# Antibody Fv design against an ArnR1-like domain

The target was an ArnR1-like winged helix-turn-helix domain-containing protein from metagenomes.

Target (residues unprefixed): MPLRDGAAIRRERLQMIVEIVRREPGIRVGKIRILMAMRTGLTKKRVSEYVKELLEGGLLLVDEVGHFKVV

Starting Fv (heavy H: and light L:, each numbered sequentially): VH: EVQLVESGGGLVQPGGSLRLSCAASGFTVSDYWMHWVRQAPGKGLEWVASINLKRDSTSYADSVKGRFTISADTSKNTAYLQMNSLRAEDTAVYYCARNLFKGEDDDPSLDFYYLKYWGQGTLVTVSS VL: DIQMTQSPSSLSASVGDRVTITCRASQSIKNLLAWYQQKPGKAPKLLIYSASQLASGVPSRFSGSRSGTDFTLTISSLQPEDFATYYCQQAKSTPVTFGQGTKVEIK

Predicted starting complex, target first:
Amino acid sequence: MPLRDGAAIRRERLQMIVEIVRREPGIRVGKIRILMAMRTGLTKKRVSEYVKELLEGGLLLVDEVGHFKVV
Amino acid sequence: EVQLVESGGGLVQPGGSLRLSCAASGFTVSDYWMHWVRQAPGKGLEWVASINLKRDSTSYADSVKGRFTISADTSKNTAYLQMNSLRAEDTAVYYCARNLFKGEDDDPSLDFYYLKYWGQGTLVTVSS
Amino acid sequence: DIQMTQSPSSLSASVGDRVTITCRASQSIKNLLAWYQQKPGKAPKLLIYSASQLASGVPSRFSGSRSGTDFTLTISSLQPEDFATYYCQQAKSTPVTFGQGTKVEIK
């Protein structure tokens, strides 16, 4: 059974969040957290940490009222 | 409509104390990081302190640690800066500011320090 | 602590000029950078957050960009109301730190 390294798993999770936002521009973080938790089993807090990384890196943008979009 | 109104500034002797107030309207102070930023005459901006009540979190600039205390009272929707052992170098206009994003207690995704709303400032003069 | 170094300290320009102000962080802050405008006797006003996102109500002649730890505020066509001092600020962590400011004078 092949092993997947932690970096590949983390990259996959980040890509999933970006794709969620790409498919629904204007999505709010609450819905991102729910969809990712359902799809991955991650806690909502852990999903928020991934969202924070994407915002810090400029791969996602969020406006003043909390609407997300891809760069 | 978000508003912040500072009060409590004035003339005080070195070693004295003042309490600054920042009365907020249009939002609940416990939902956001609240900040105090000061500006000495003719100088730049210097961050002083921040508080988030939901996170039970405060932080201070090294220049004021042990002398200043930031607090907030949700029943009055007001943030405070208690300033003790005041020095001449504390002379400045003191601004209260609210963070851009909410600081929810289980959601760190938007924990960034952007100062969107500012009060008009209150002048503190520390002089003999 | 993260130091923010702004340049230039002051500049003079004519209405219509393209103005560029730079800010350098002493260590990585990713895109966690804000720009503020301050007019004499007034509180600062947030112009840009996340290095490049325009705050609501800010004219589109203002823009921000990042290259590593170097950040740039650009005013594409300077207007008379843009006379002010501009500050950068790292938004990553406490102690929150500002650049020393850039005074823009209109000829």

All structures and binding outcomes here came from computation, and none was measured.

## L:Y49->A and L:Q53->E

The candidate with L:Y49->A and L:Q53->E was far inferior by the score to the starting baseline. Framework L:Y49 and CDR-L2 L:Q53 had both hydrogen-bonded to the backbone of target strand residue V62, while packing on E64 and L61 respectively. Alanine cannot make that side-chain bond, and glutamate brought negative charge near an acidic stretch. The candidate's pose was too uncertain to confirm either explanation.

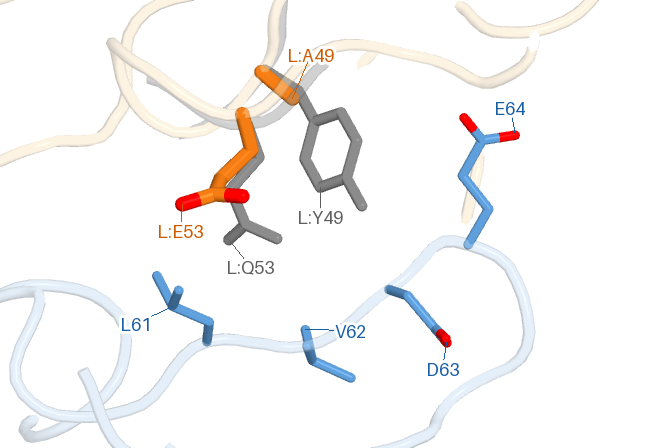
L:Y49->A and L:Q53->E laid onto the earlier pose by target L61 to E64, with old side chains gray, new ones orange and target residues blue. These views use one predicted model apiece and draw its polar contacts as dashes; the text counts only contacts that most of the models share.

## H:N99->L and H:F101->G

In CDR-H3, H:N99->L with H:F101->G was predicted to destabilize the complex severely. Position H:99 had no stable target contact either way. Glycine removed the ring that had rested on V62 and only grazed E64. The pose shifted, with H:P108 and H:S109 leaving S48.

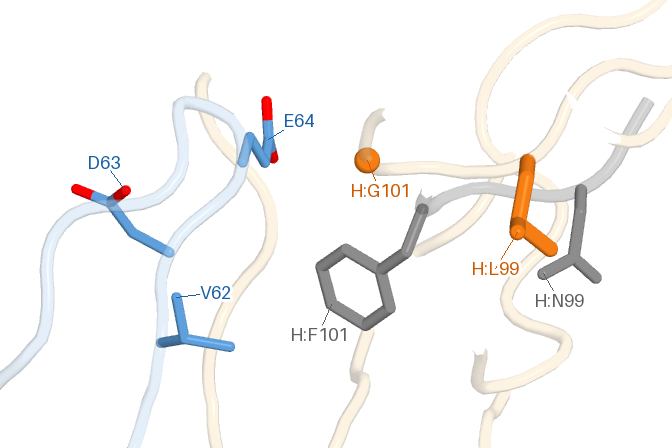
H:F101->G and H:N99->L with target V62, D63 and E64.

## H:S109->P and H:D111->E

Combining H:S109->P and H:D111->E was predicted to be harmful. Proline kept serine's packing on helical S48 and V51 and added K52, while H:111 lost its faint touch on K52. H:D107 lost its packing on R33 and its hydrogen bond to S48, perhaps because consecutive prolines at H:108 and H:109 constrained the loop.

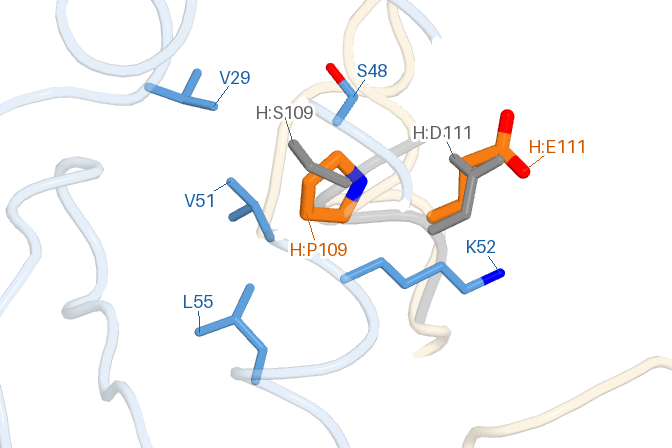
H:S109->P and H:D111->E near target S48, V51 and K52.

## H:D106->T and H:S109->T

The pair H:D106->T and H:S109->T was inferior by the score. H:106 lost its marginal contact with R33 and K45, along with a charge suited to them. H:T109 lay against S48, E49 and K52, leaving V51 to H:L110, and H:F112 came off E56.

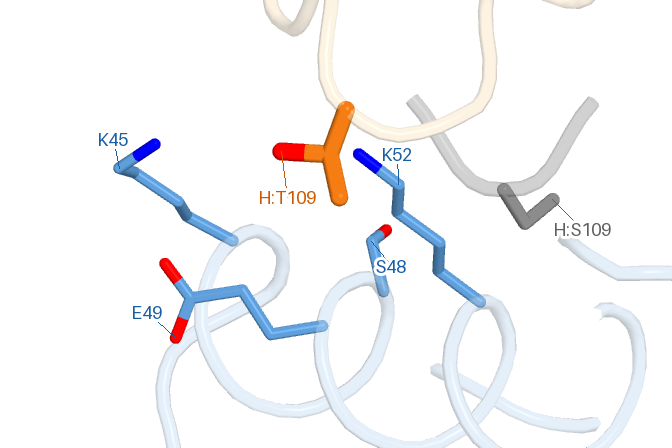
H:S109->T by target S48, E49 and K52, with the old binder laid onto the new pose.

## H:D56->G and H:S109->V

H:D56->G with H:S109->V was predicted to be neutral, so the starting design remained the baseline. H:56, in CDR-H2, had no lasting target contact. Valine extended the packing of H:109 to V29 and K52, but H:D107 slipped off R33 and H:P108 off S48. Gains and losses may have cancelled.

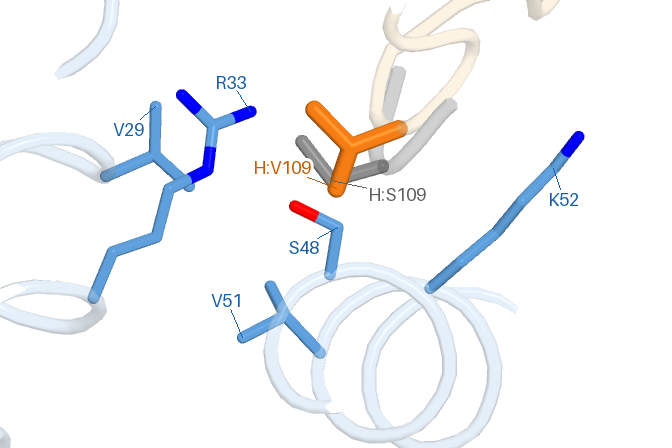
H:S109->V among target V29, S48, V51 and K52.

## H:P108->S and H:S109->P

Together, H:P108->S and H:S109->P were predicted to be beneficial and became the baseline. H:S108 gave up packing on S48 and only brushed R33, while H:P109 covered V29, S48, V51 and K52. H:D107 traded its salt bridge to R33 and earlier bond to S48 for backbone hydrogen bonds to both, and packed on K45. Since H:P109 had fared differently beside H:P108 and H:E111, its value probably depended on its neighbours.

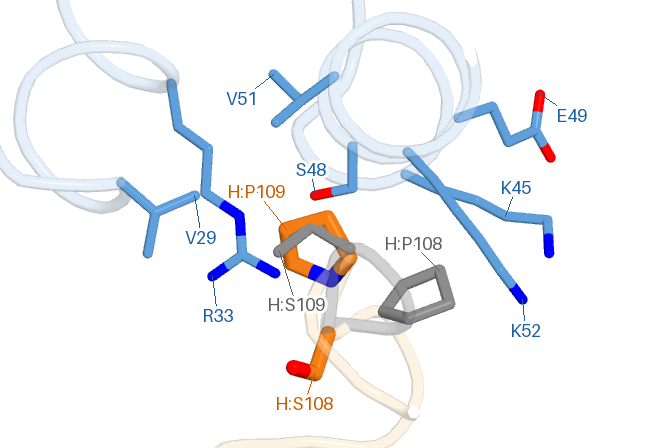
H:P108->S and H:S109->P with target V29, R33, S48, V51 and K52.

## H:D105->V and H:S108->K

A strongly deleterious effect was predicted for H:D105->V with H:S108->K. Valine removed a salt bridge to R33, and lysine placed positive charge beside K45, which it hardly contacted. H:D107 lost both backbone bonds and H:P109 left V29. Both substitutions plausibly worsened the charge match with this basic surface.

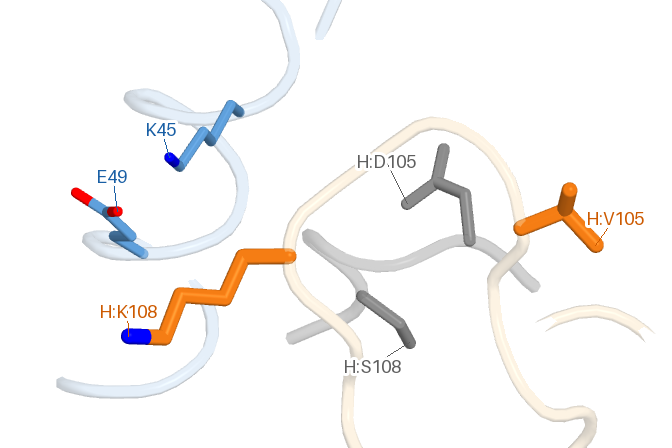
H:S108->K and H:D105->V with target K45 and E49, the old binder laid onto the new pose.

## H:F101->L and L:N31->D

H:F101->L plus L:N31->D was far inferior by the score. Leucine packed on E64 instead of V62. In CDR-L1, aspartate retained the backbone-to-backbone bond with E56 but lost asparagine's packing there and its bond to the L55 backbone. Aspartate lacks the amide donor and may also have repelled E56.

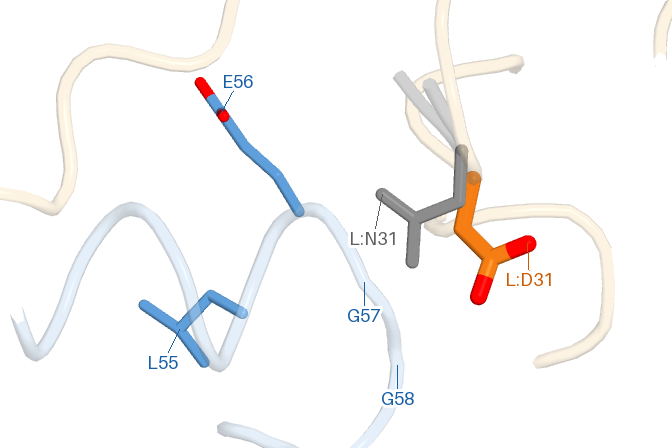
L:N31->D beside target L55 to G58.

## H:S108->R

On its own, H:S108->R was predicted to be very harmful. Arginine made only glancing contact with V29 and R33, and the H:D107 backbone bond to R33 disappeared. A bulky cation next to R33 probably disturbed the loop in a way that serine did not.

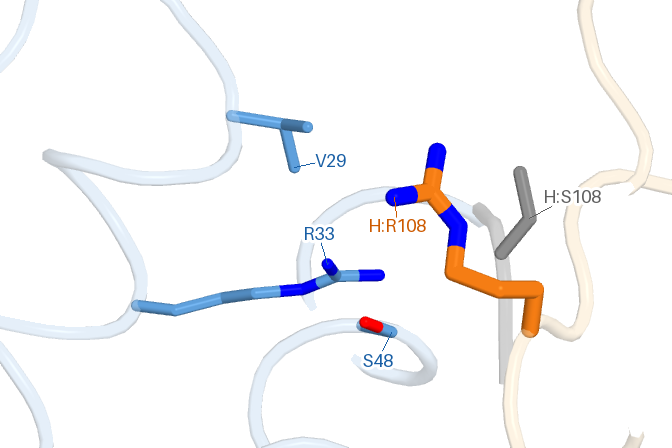
H:S108->R near target V29, R33 and S48.

## H:S108->Q and L:L32->S

H:S108->Q with L:L32->S was predicted to destabilize the complex greatly. Glutamine packed on R33 and hydrogen-bonded to it, yet H:D107 lost both backbone bonds and H:P109 lost V29. In CDR-L1, serine gave up most of leucine's contact with E56. A new salt bridge from L:K92 to E56 apparently did not compensate.

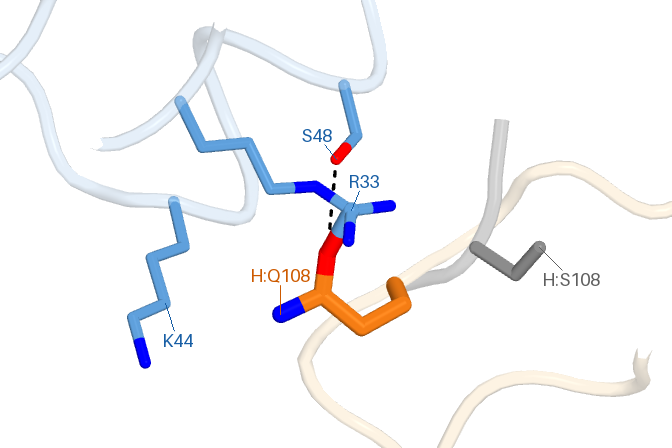
H:S108->Q with target R33, K44 and S48.

## L:N31->F

The single substitution L:N31->F was predicted to stabilize the complex and was carried into the baseline. Phenylalanine kept the backbone bond with E56 and packed on G57 and G58, at the end of the target helix. Glycines leave the backbone exposed, which suits a flat ring. That packing seemingly outweighed the loss of asparagine's L55 bond and E56 packing, and of the L:Q53 bond to V62.

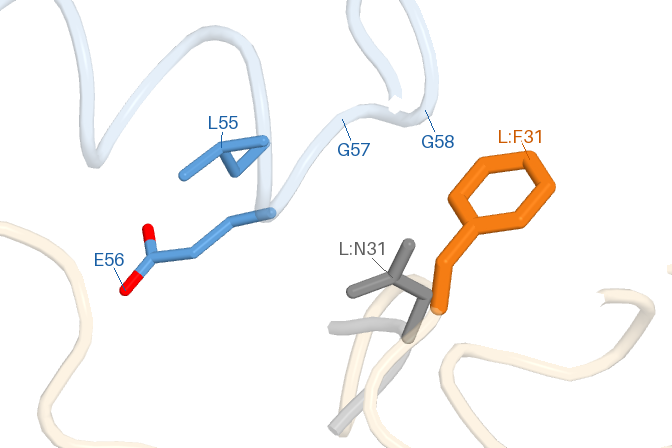
L:N31->F with target L55, E56, G57 and G58.

## H:F101->T and L:A55->N

The candidate carrying H:F101->T and L:A55->N was predicted to be highly deleterious. Threonine merely skimmed V62 to E64, and L:55, in CDR-L2, lost its slight contact with E64. H:Y32, H:R98 and H:Y117 made new polar contacts with E64, but H:L100 left it and H:D107 lost its backbone bonds. Every replacement of H:F101 had lost the V62 packing, suggesting that the ring mattered, although none was tested alone.

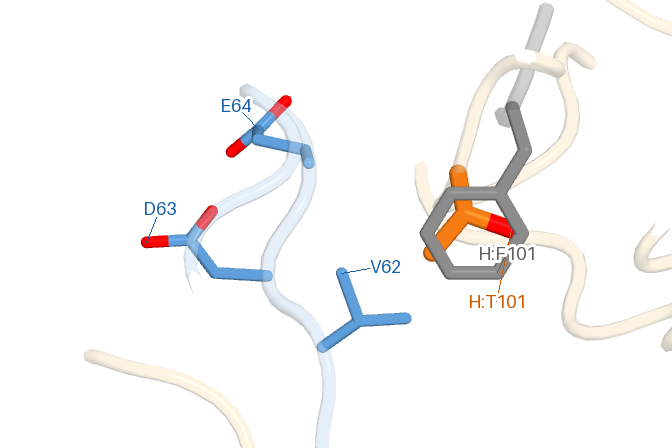
H:F101->T beside target V62, D63 and E64.

## H:S108->M

By the score, H:S108->M was inferior to the baseline. Methionine reached V29, S48, V51 and F68, far more than serine had touched. However, H:P109 lost V29, H:D107 lost K45, and a salt bridge that H:D105 made to K44 in this baseline broke. The longer side chain probably competed with H:P109 and displaced the loop.

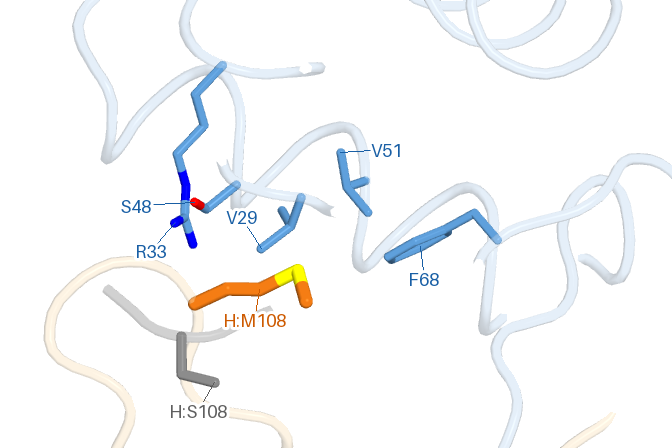
H:S108->M among target V29, S48, V51 and F68.

## H:D105->N and L:F31->L

Pairing H:D105->N with L:F31->L was predicted to be harmful. Uncharged asparagine gave up the K44 salt bridge. Leucine preserved the backbone bond with E56 but did not cover G57 and G58. Either loss could have accounted for the result.

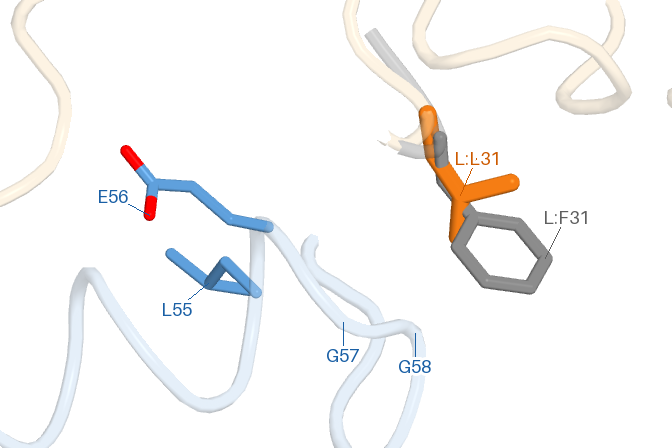
L:F31->L beside target E56, G57 and G58.

## H:F112->D and L:F31->I

H:F112->D and L:F31->I were jointly predicted to destabilize the complex. H:F112 had lain across K52, L55 and E56, a surface whose aliphatic parts suit a ring, and aspartate held no contact. Isoleucine packed on E56 but lost the backbone bond and both glycines. New contacts from H:D111 to K52 and H:L110 to V62 seemed insufficient to make up for this.

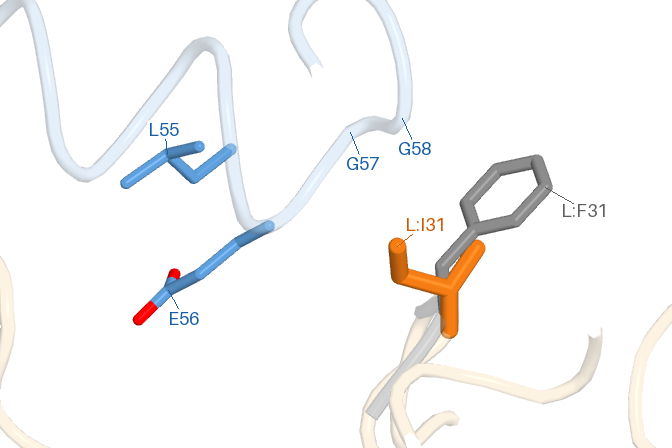
L:F31->I next to target E56, G57 and G58.

## H:W33->I and H:D107->Q

H:W33->I with H:D107->Q was superior by the score and became the baseline. H:33, in CDR-H1, had no stable target contact before or after. H:Q107 retained the backbone bonds to R33 and S48 and the K45 packing, and its longer side chain also reached K44. That contact may have helped, but an indirect effect of H:I33 could not be excluded.

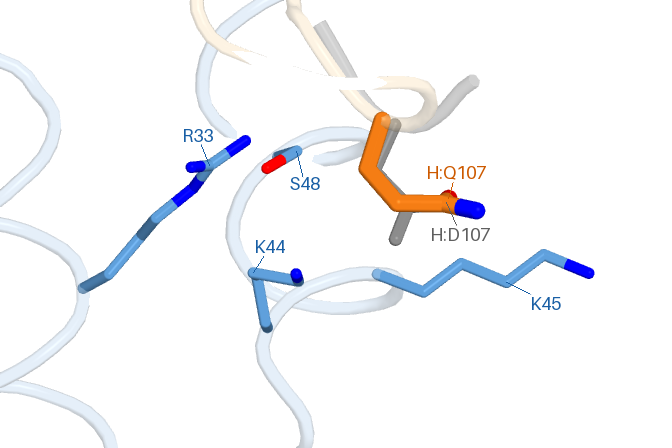
H:D107->Q with target R33, K44, K45 and S48.

## Final design and target preferences

The best design carried H:W33->I, H:D107->Q, H:P108->S, H:S109->P and L:N31->F. It was far superior to the start by the score, with a confidently modelled interface.

Final Fv: VH: EVQLVESGGGLVQPGGSLRLSCAASGFTVSDYIMHWVRQAPGKGLEWVASINLKRDSTSYADSVKGRFTISADTSKNTAYLQMNSLRAEDTAVYYCARNLFKGEDDQSPLDFYYLKYWGQGTLVTVSS VL: DIQMTQSPSSLSASVGDRVTITCRASQSIKFLLAWYQQKPGKAPKLLIYSASQLASGVPSRFSGSRSGTDFTLTISSLQPEDFATYYCQQAKSTPVTFGQGTKVEIK

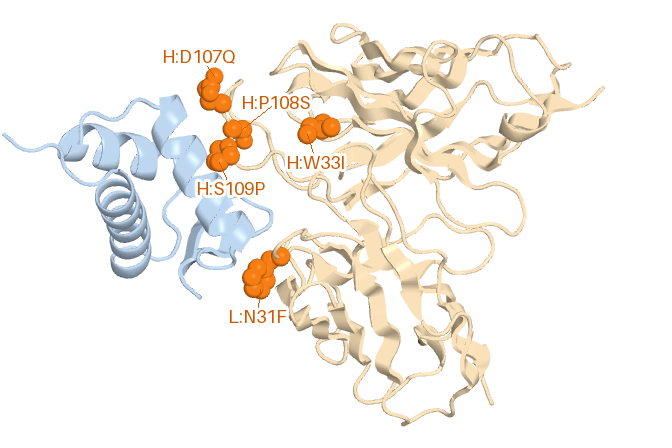
The final complex, with the target pale blue, the binder pale orange and side chains that differ from the start as orange spheres.

On the target's helices, the predictions favored an acidic H:D105 bridging R33 and K44, and an H:107 backbone bonded to R33 and S48, with glutamine reaching K44 and K45. They preferred a small serine at H:108 followed by H:P109 on V29, S48, V51 and K52. Aromatic rings suited H:112, across K52, L55 and E56, and L:31, over G57 and G58, while L:K30 and L:L32 held E56.

Along the strand and adjoining loop, the favored designs kept H:F101 and L:Y49 on V62, and L:Q53 on L61. H:L100, H:K116, L:Y49 and L:S56 surrounded E64.

The predictions disfavored long side chains at H:108, especially basic ones. They also argued against removing the H:D105 charge or replacing the interface aromatics, though that evidence came from paired substitutions. Added contacts were generally not favored when they displaced the CDR-H3 contacts already in place.